The target is a fibronectin type-III domain of the human collagen alpha-1(VII) chain: ALGTLHVVQRGEHSLRLRWEPVPRAQGFLLHWQPEGGQEQSRVLGPELSSYHLDGLEPATQYRVRLSVLGPAGEGPSAEVTARTESPRV

The starting binder is a nanobody, numbered sequentially along its chain: EVQLVESGGGLVQPGRSLTLSCAASGFTVSNYLTGWYRQAPGKQRELVAAIHGTHPYYADSVKGRFTISRDNAKNSIYLQMNSLRPEDTALYYCARLPSYFRYKGFVWGQGTQVTVSS

Modelled complex:
């Protein structure tokens, strides 16, 4: 089972994600979308329990979803919303 | 109608190579996360490789031996399988993986058999 998806650090262009390790996962499907923008996605290795999501726009709210991949396809998922940091003046 | 059609499977000796092909219709492959799963007899289906944009993913069991690629002009994806082992024997499925914000689920092909045996 997949627990809570946490944002443990926010950068100007990044979000650091963390979740409880999932034994026997075949991988994870990570989706993210800026408010009003287009969906991006990536497959992550099953051994991961954290991820540095970079390449993001500053001062932007993102919806982030993580799903467990298993033999029947997509399994449990968790979602979080977070805003990247503003640029420095 | 959305379809995925696999081809290229067959019987090969250990250490040899095969290329699997998957022709997609009803959607543009470059807009989705797509890839290959396999299922060996008596085992669960497992993800082998996936690609979205220029970012491939490989299961540890196939890293360095298999390569996923995409041809946007032919709306197709491919799996180059080198250094094949008996453990690679399986029914190989092409798949379109889910899109969260467009609410699209998995789409599966019917599979192509790969048998690696002396």
């Amino acid at each position: 089972a997949l627990g809570t998806l946490h944002v443990v650090q926010r950068g100007e262009h990044s979000l650091r994600l963390r979740w409880e390790p999932v034994p026997r996962a075949q991988g994870f499907l990570l989706h993210w979308q800026p408010e009003g923008g287009q969906e991006q996605s990536r497959v992550l290795g099953p051994e991961l329990s954290s991820y540095h999501l970079d390449g993001l726009e500053p001062a932007t709210q993102y919806r982030v979803r993580l799903s467990v991949l298993g033999p029947a396809g997509e399994g449990p998922s968790a979602e979080v919303t977070a805003r990247t940091e503003s640029p420095r003046v | 109608e959305v379809q995925l059609v696999e081809s290229g499977g067959g019987l090969v000796q250990p250490g040899r190579s095969l290329t699997l092909s998957c022709a997609a219709s009803g959607f543009t492959v470059s807009n989705y996360l797509t890839g290959w799963y396999r299922q060996a007899p008596g085992k669960q289906r497992e993800l082998v490789a996936a690609i979205h944009g220029t970012h491939p993913y490989y299961a540890d069991s196939v890293k360095g031996r298999f390569t996923i690629s995409r041809d946007n002009a032919k709306n197709s994806i491919y799996l180059q399988m080198n250094s094949l082992r008996p453990e690679d024997t399986a029914l190989y499925y092409c798949a379109r993986l889910p899109s969260y914000f467009r609410y699209k689920g998995f789409v599966w092909g019917q599979g192509t058999q790969v048998t690696v045996s002396s």

Every structure and change in binding described here is predicted by computation, and none has been measured.

What happens when the starting nanobody, the first baseline, receives Y57N/P98L, in CDR2 and CDR3 respectively?

The result is a large predicted loss of binding. In the baseline, binder Y57 lies against target V43, L44 and G45, while binder P98 rests on target L29 and E74 and has a backbone hydrogen bond to H31. The variant cannot be placed reliably on the target, so its contacts are unknown. Losing an aromatic surface or the rigidity of proline could be responsible, but the two effects cannot be separated. Neither mutation is kept.

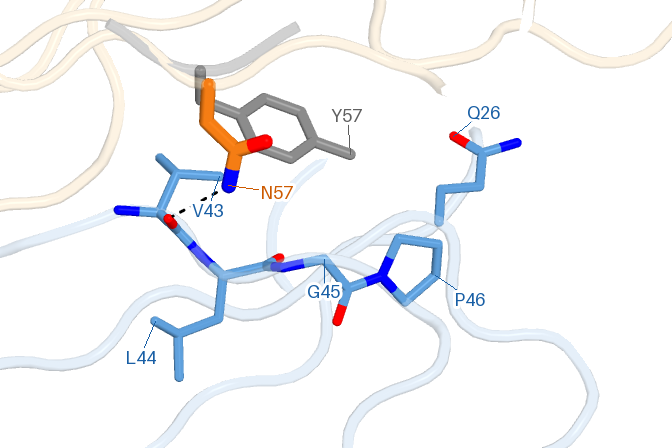
Y57N is shown near target V43, L44 and G45, with the old side chain in gray, the new one in orange and target residues in blue. These views use one predicted model apiece and draw its polar contacts as dashes; the discussion ignores those that don't recur across predictions.

What does G53D, which adds an acidic side chain to CDR2, do to the baseline?

Predicted binding is essentially unchanged, and glycine stays. Neither residue makes a lasting contact with the target. Nearby, the hydrogen bonds from binder H52 to target S41 and from binder H55 to target R42 disappear, which suggests that the interface does not depend heavily on them.

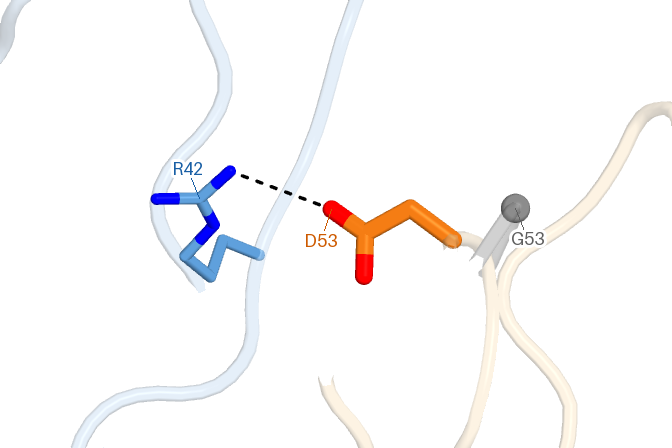
G53D is shown with target R42.

How does the nanobody respond to R102Y in CDR3?

Predicted affinity stays about level, so the mutation is dropped. Binder R102 only grazes target E39, and tyrosine does the same, while binder L33 picks up packing against target R42. With so little contact at position 102, its positive charge apparently contributes little.

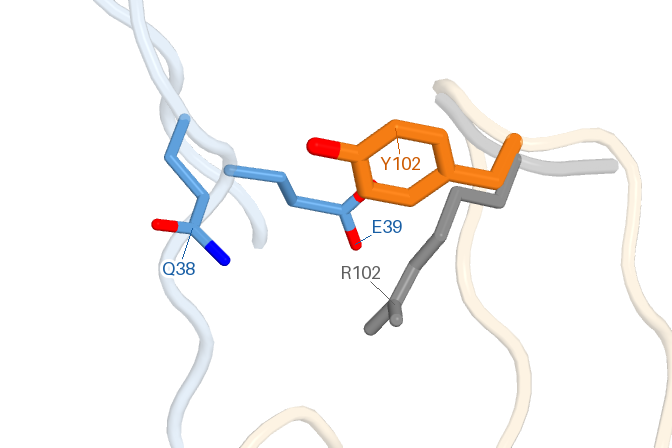
R102Y is shown beside target Q38 and E39.

What is the effect of F101V, which swaps a CDR3 ring for a small branched side chain?

There is no appreciable predicted gain or loss. Binder F101 spreads across target W32, Q33, E39 and R63. Valine packs only against E39 but preserves the backbone hydrogen bond to it, so the broad contact of the ring seems dispensable. The baseline keeps F101.

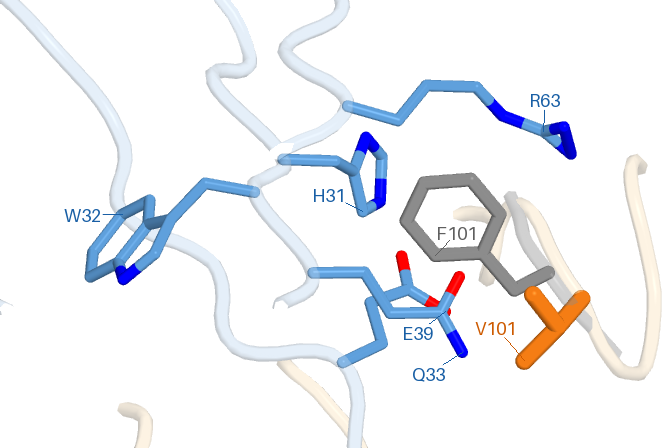
F101V is shown among target W32, Q33, E39 and R63.

How does H55W/Y57W, with two tryptophans in CDR2, compare with the baseline?

Predicted binding is about the same, and the pair is set aside. Binder W55 still leans on target R42 but lacks the hydrogen bond that histidine makes. Binder W57 holds on to target V43 while giving up L44 and G45. Elsewhere, binder L47 meets target V43, binder Y100 adds a backbone hydrogen bond to target H31, and binder D60 is no longer near the like charge of target E47. These shifts may offset one another.

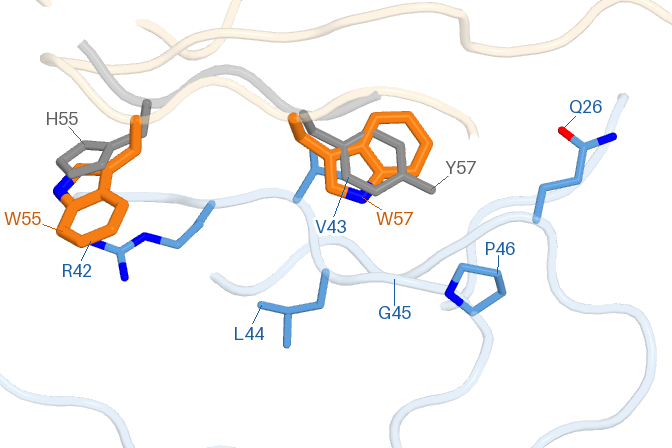
H55W/Y57W is shown with target R42, V43, L44 and G45.

What follows from F106R, which places a positive charge late in CDR3?

Predicted affinity hardly moves. Binder F106 sits against G73 and E74 in a target loop, whereas arginine merely brushes these and L69, forming no salt bridge with E74. Binder L47 gains packing with target V43, binder L33 leaves target L29, and binder Y100 loses its hydrogen bond to target E79. The ring appears replaceable, but the baseline stands.

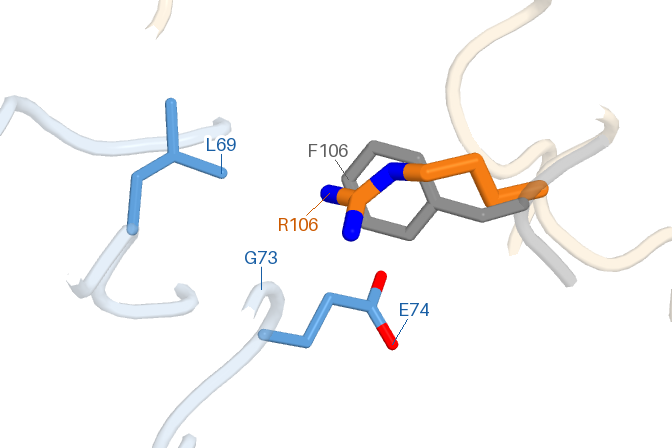
F106R is shown next to target L69, G73 and E74.

What happens when Y100F removes a hydroxyl group from CDR3?

The variant leaves predicted binding much as it is and is not adopted. Binder Y100 packs against target H31 and R65 and hydrogen bonds to R63 and E79. Phenylalanine cannot make those side-chain bonds, but it packs against all of these residues and retains the backbone bond to target E39. The ring probably matters more than its hydroxyl.

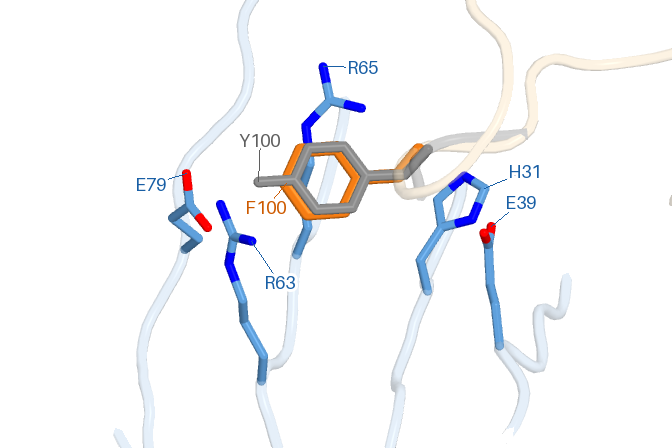
Y100F is shown among target H31, E39, R63, R65 and E79.

How does an acid at binder position 101, F101D, fare?

Predicted binding is neither clearly stronger nor weaker, and the baseline holds. Aspartate gives up all the packing of the ring, leaving the backbone hydrogen bond to target E39. That target residue also loses its hydrogen bond with binder S99 and gains packing from binder Y100. As with valine, position 101 seems to work mainly through its backbone.

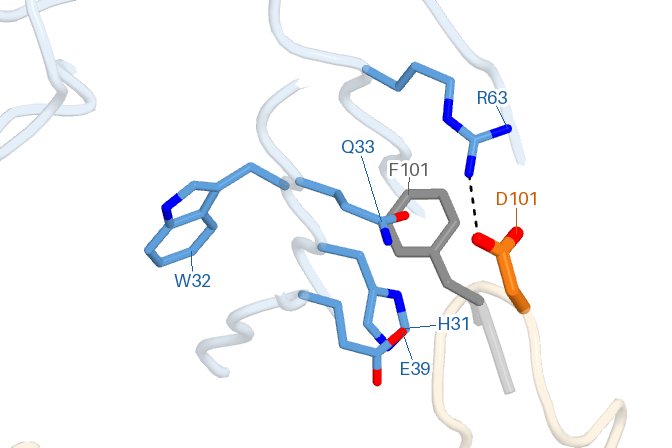
F101D is shown with target W32, Q33, E39 and R63.

And what of a neutral amide there, F101N?

Predicted affinity is again similar, so F101 remains. Asparagine replaces the aromatic packing with a hydrogen bond to target Q33 and keeps the backbone bond to E39, although binder S99 loses its own bond to E39. Hydrophobic, acidic and polar replacements are thus all tolerated here.

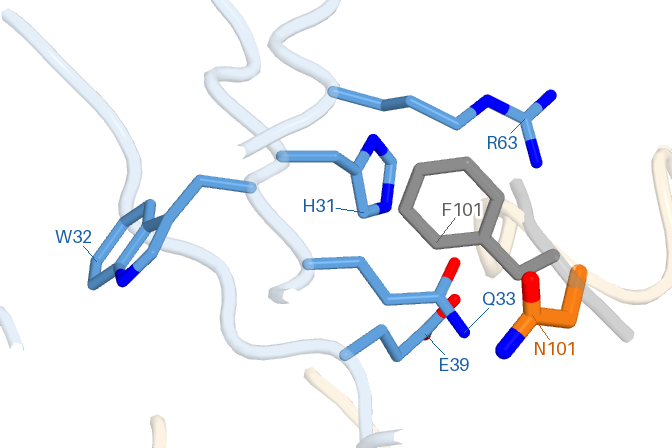
F101N is shown near target W32, Q33, E39 and R63.

What does the same amide do further along CDR3, in F106N?

Predicted affinity falls, and the mutation is discarded. Where phenylalanine packs against target G73 and E74, asparagine scarcely reaches them. Binder F101 also loses its packing with target R63, while binder Y100 gains some with target E39. Since arginine is tolerated at 106, loss of the ring is not a sufficient explanation. A short polar side chain may simply cover this loop less well.

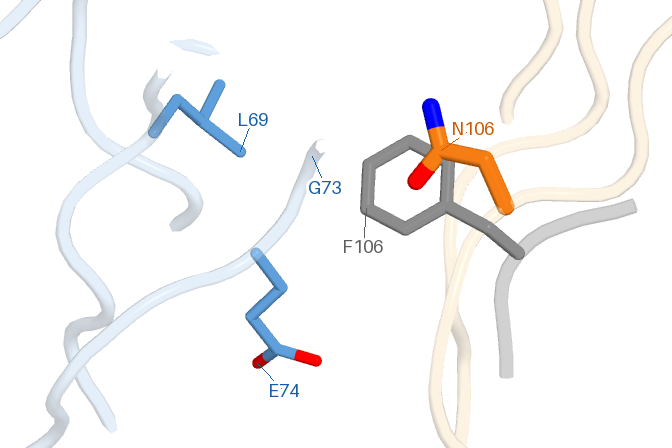
F106N is shown beside target L69, G73 and E74.

How does H55Q, which trades histidine for glutamine in CDR2, affect the design?

Predicted binding holds steady. Glutamine reproduces both the hydrogen bond and the packing that histidine makes with target R42, plausibly because either side chain can accept a hydrogen bond from arginine. The bond between binder H52 and target S41 is lost at no evident cost. The baseline retains H55.

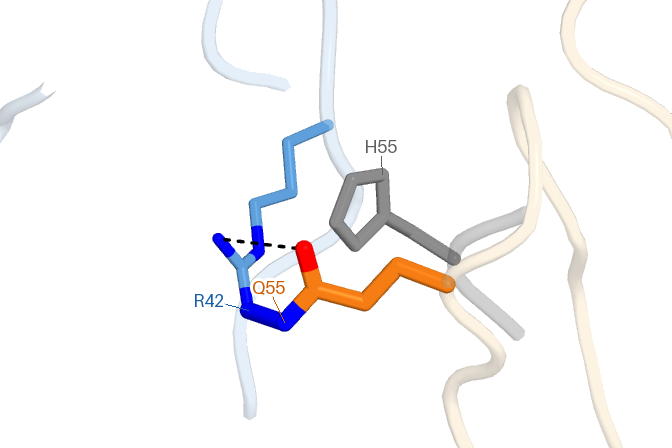
H55Q is shown with target R42.

What comes of Y100D, which replaces a CDR3 tyrosine with aspartate?

Predicted binding is reduced, so Y100 stays. Aspartate still packs against target H31 and R65, and it adds backbone hydrogen bonds to both, a salt bridge to R65 and a hydrogen bond to S67. However, it loses the bonds to target E39, R63 and E79 and lies near the negative charge of E74. Binder F101 loses its backbone bond to target E39 as well. Charge repulsion, the missing ring and the disturbed backbone pairing probably outweigh the new bonds.

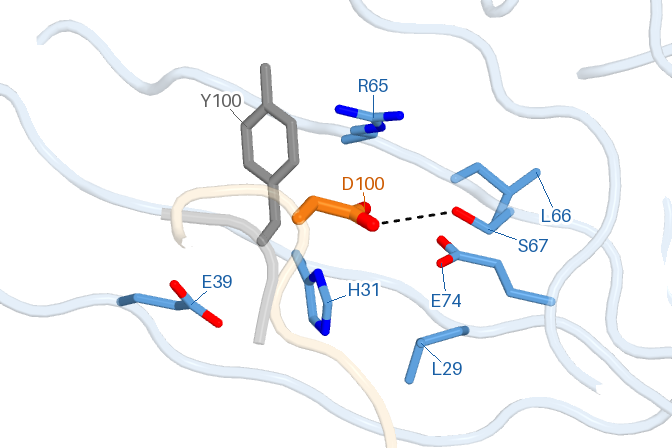
Y100D is shown among target H31, E39, R65, S67 and E74.

Where does F106Q, with glutamine in CDR3, stand against the baseline?

The two are about equal in predicted affinity, and the baseline is retained. Glutamine loses the packing of the ring and only skims target G73. Meanwhile binder R102 forms a salt bridge and a backbone hydrogen bond with target E39, and binder L47 packs against target V43. Binder Y57 parts from target G45, and binder D60 from the like-charged target E47. Such compensation, or the greater length that glutamine and arginine share, might account for the difference from asparagine, but the contacts at 106 alone do not.

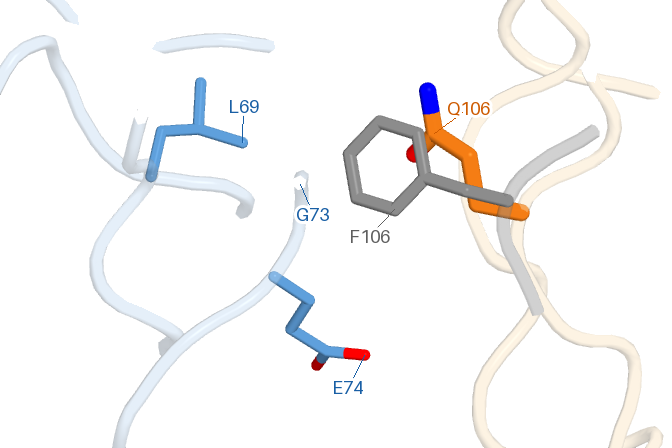
F106Q is shown near target L69, G73 and E74.

What happens when CDR2 and CDR3 change together in H52R/R102L?

Predicted binding is stronger, and this variant becomes the baseline. Binder R52 keeps the hydrogen bond that histidine makes to target S41 and adds one to the backbone of E39. Binder L102, like the arginine it replaces, hardly meets target E39. Binder L33 shifts from target L29 to R42, and binder Y100 gains a backbone bond to target H31. The long reach of arginine as a hydrogen bond donor is a plausible cause, but neither mutation is tested alone, so the credit belongs to the pair.

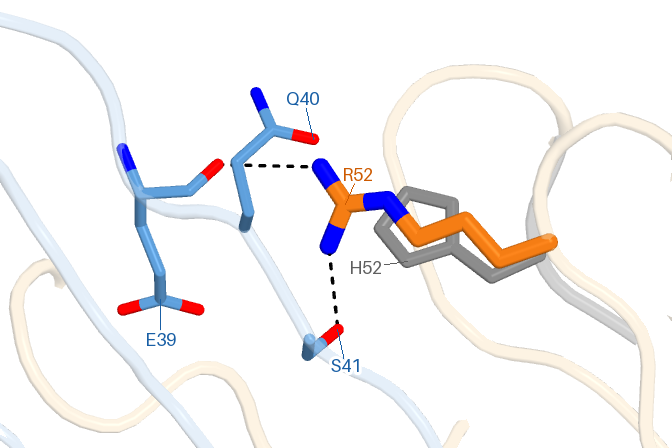
H52R is shown with target E39, Q40 and S41.

What does P56I in CDR2 do on top of H52R/R102L?

Predicted affinity rises, and P56I joins the baseline. Neither proline nor isoleucine is in steady contact with the target, so the contacts do not explain the result. One possibility is that releasing the backbone constraint of proline helps the neighbouring binder residues H55 and Y57 settle against the target.

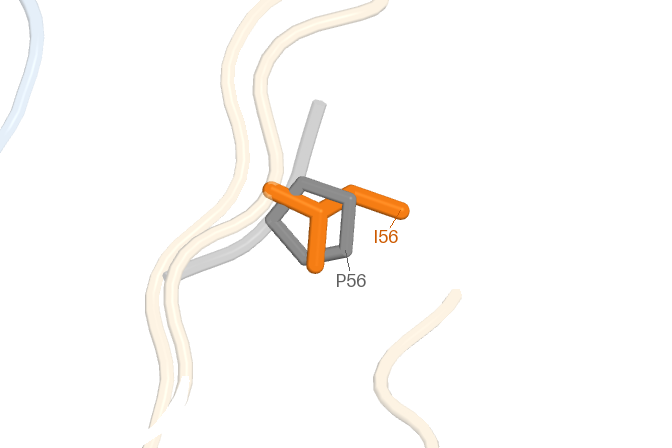
P56I is shown with no target residue close enough to be drawn.

How does L97F, near the start of CDR3, change the H52R/P56I/R102L baseline?

It brings a predicted gain in binding and is carried forward. Binder L97 makes only glancing contact with target L29 and V43, whereas phenylalanine packs against both. The larger side chain probably fills space over these hydrophobic strand residues. In the framework, binder R45 gains a hydrogen bond to the backbone of target P71, and binder L47 exchanges its packing against target V43 for a backbone hydrogen bond to Q26.

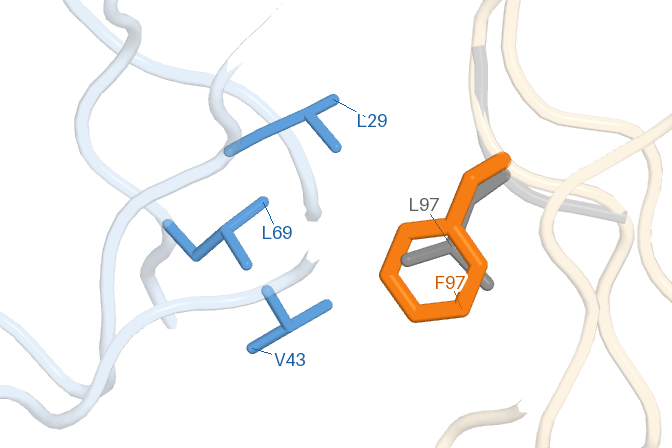
L97F is shown beside target L29, V43 and L69.

The best design overall carries H52R/P56I/L97F/R102L, with a confidently modelled interface and far stronger predicted binding than the start: EVQLVESGGGLVQPGRSLTLSCAASGFTVSNYLTGWYRQAPGKQRELVAAIRGTHIYYADSVKGRFTISRDNAKNSIYLQMNSLRPEDTALYYCARFPSYFLYKGFVWGQGTQVTVSS

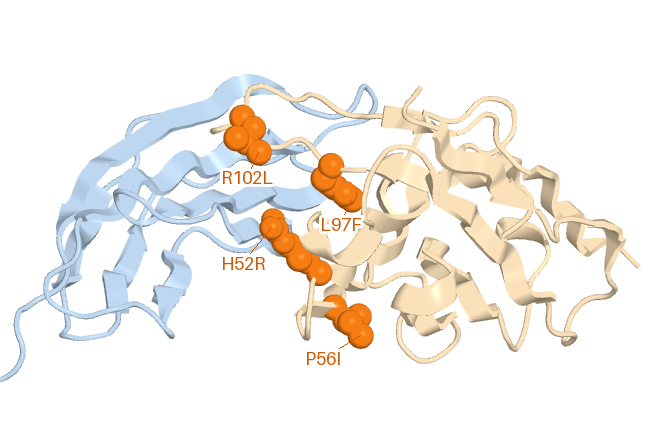
The whole final complex is shown with the target in pale blue, the binder in pale orange and the side chains that differ from the start as orange spheres.

Against this target, the predictions favor hydrophobic cover over the strand residues L29 and V43. An aromatic side chain at binder position 97 reaches both, supported by binder P98 on L29 and by binder L33, A50 and Y57 on V43. Along target E39 to R42, they favor hydrogen bonding partners: arginine at binder position 52 (tested only together with L102), histidine or glutamine at 55, and the backbone of residues 100 and 101. Isoleucine is preferred to proline at binder position 56, despite making no steady contact.

Binder position 100 is best served by an aromatic ring against target H31 and R65, and in the final model its hydroxyl partners are target S67 and E74. Binder F106 covers target L69, G73 and E74, though long polar side chains are tolerated in its place, and positions 101 and 102 accept varied chemistry. The predictions argue against aspartate at 100, asparagine at 106 and, most strongly, the combination Y57N/P98L.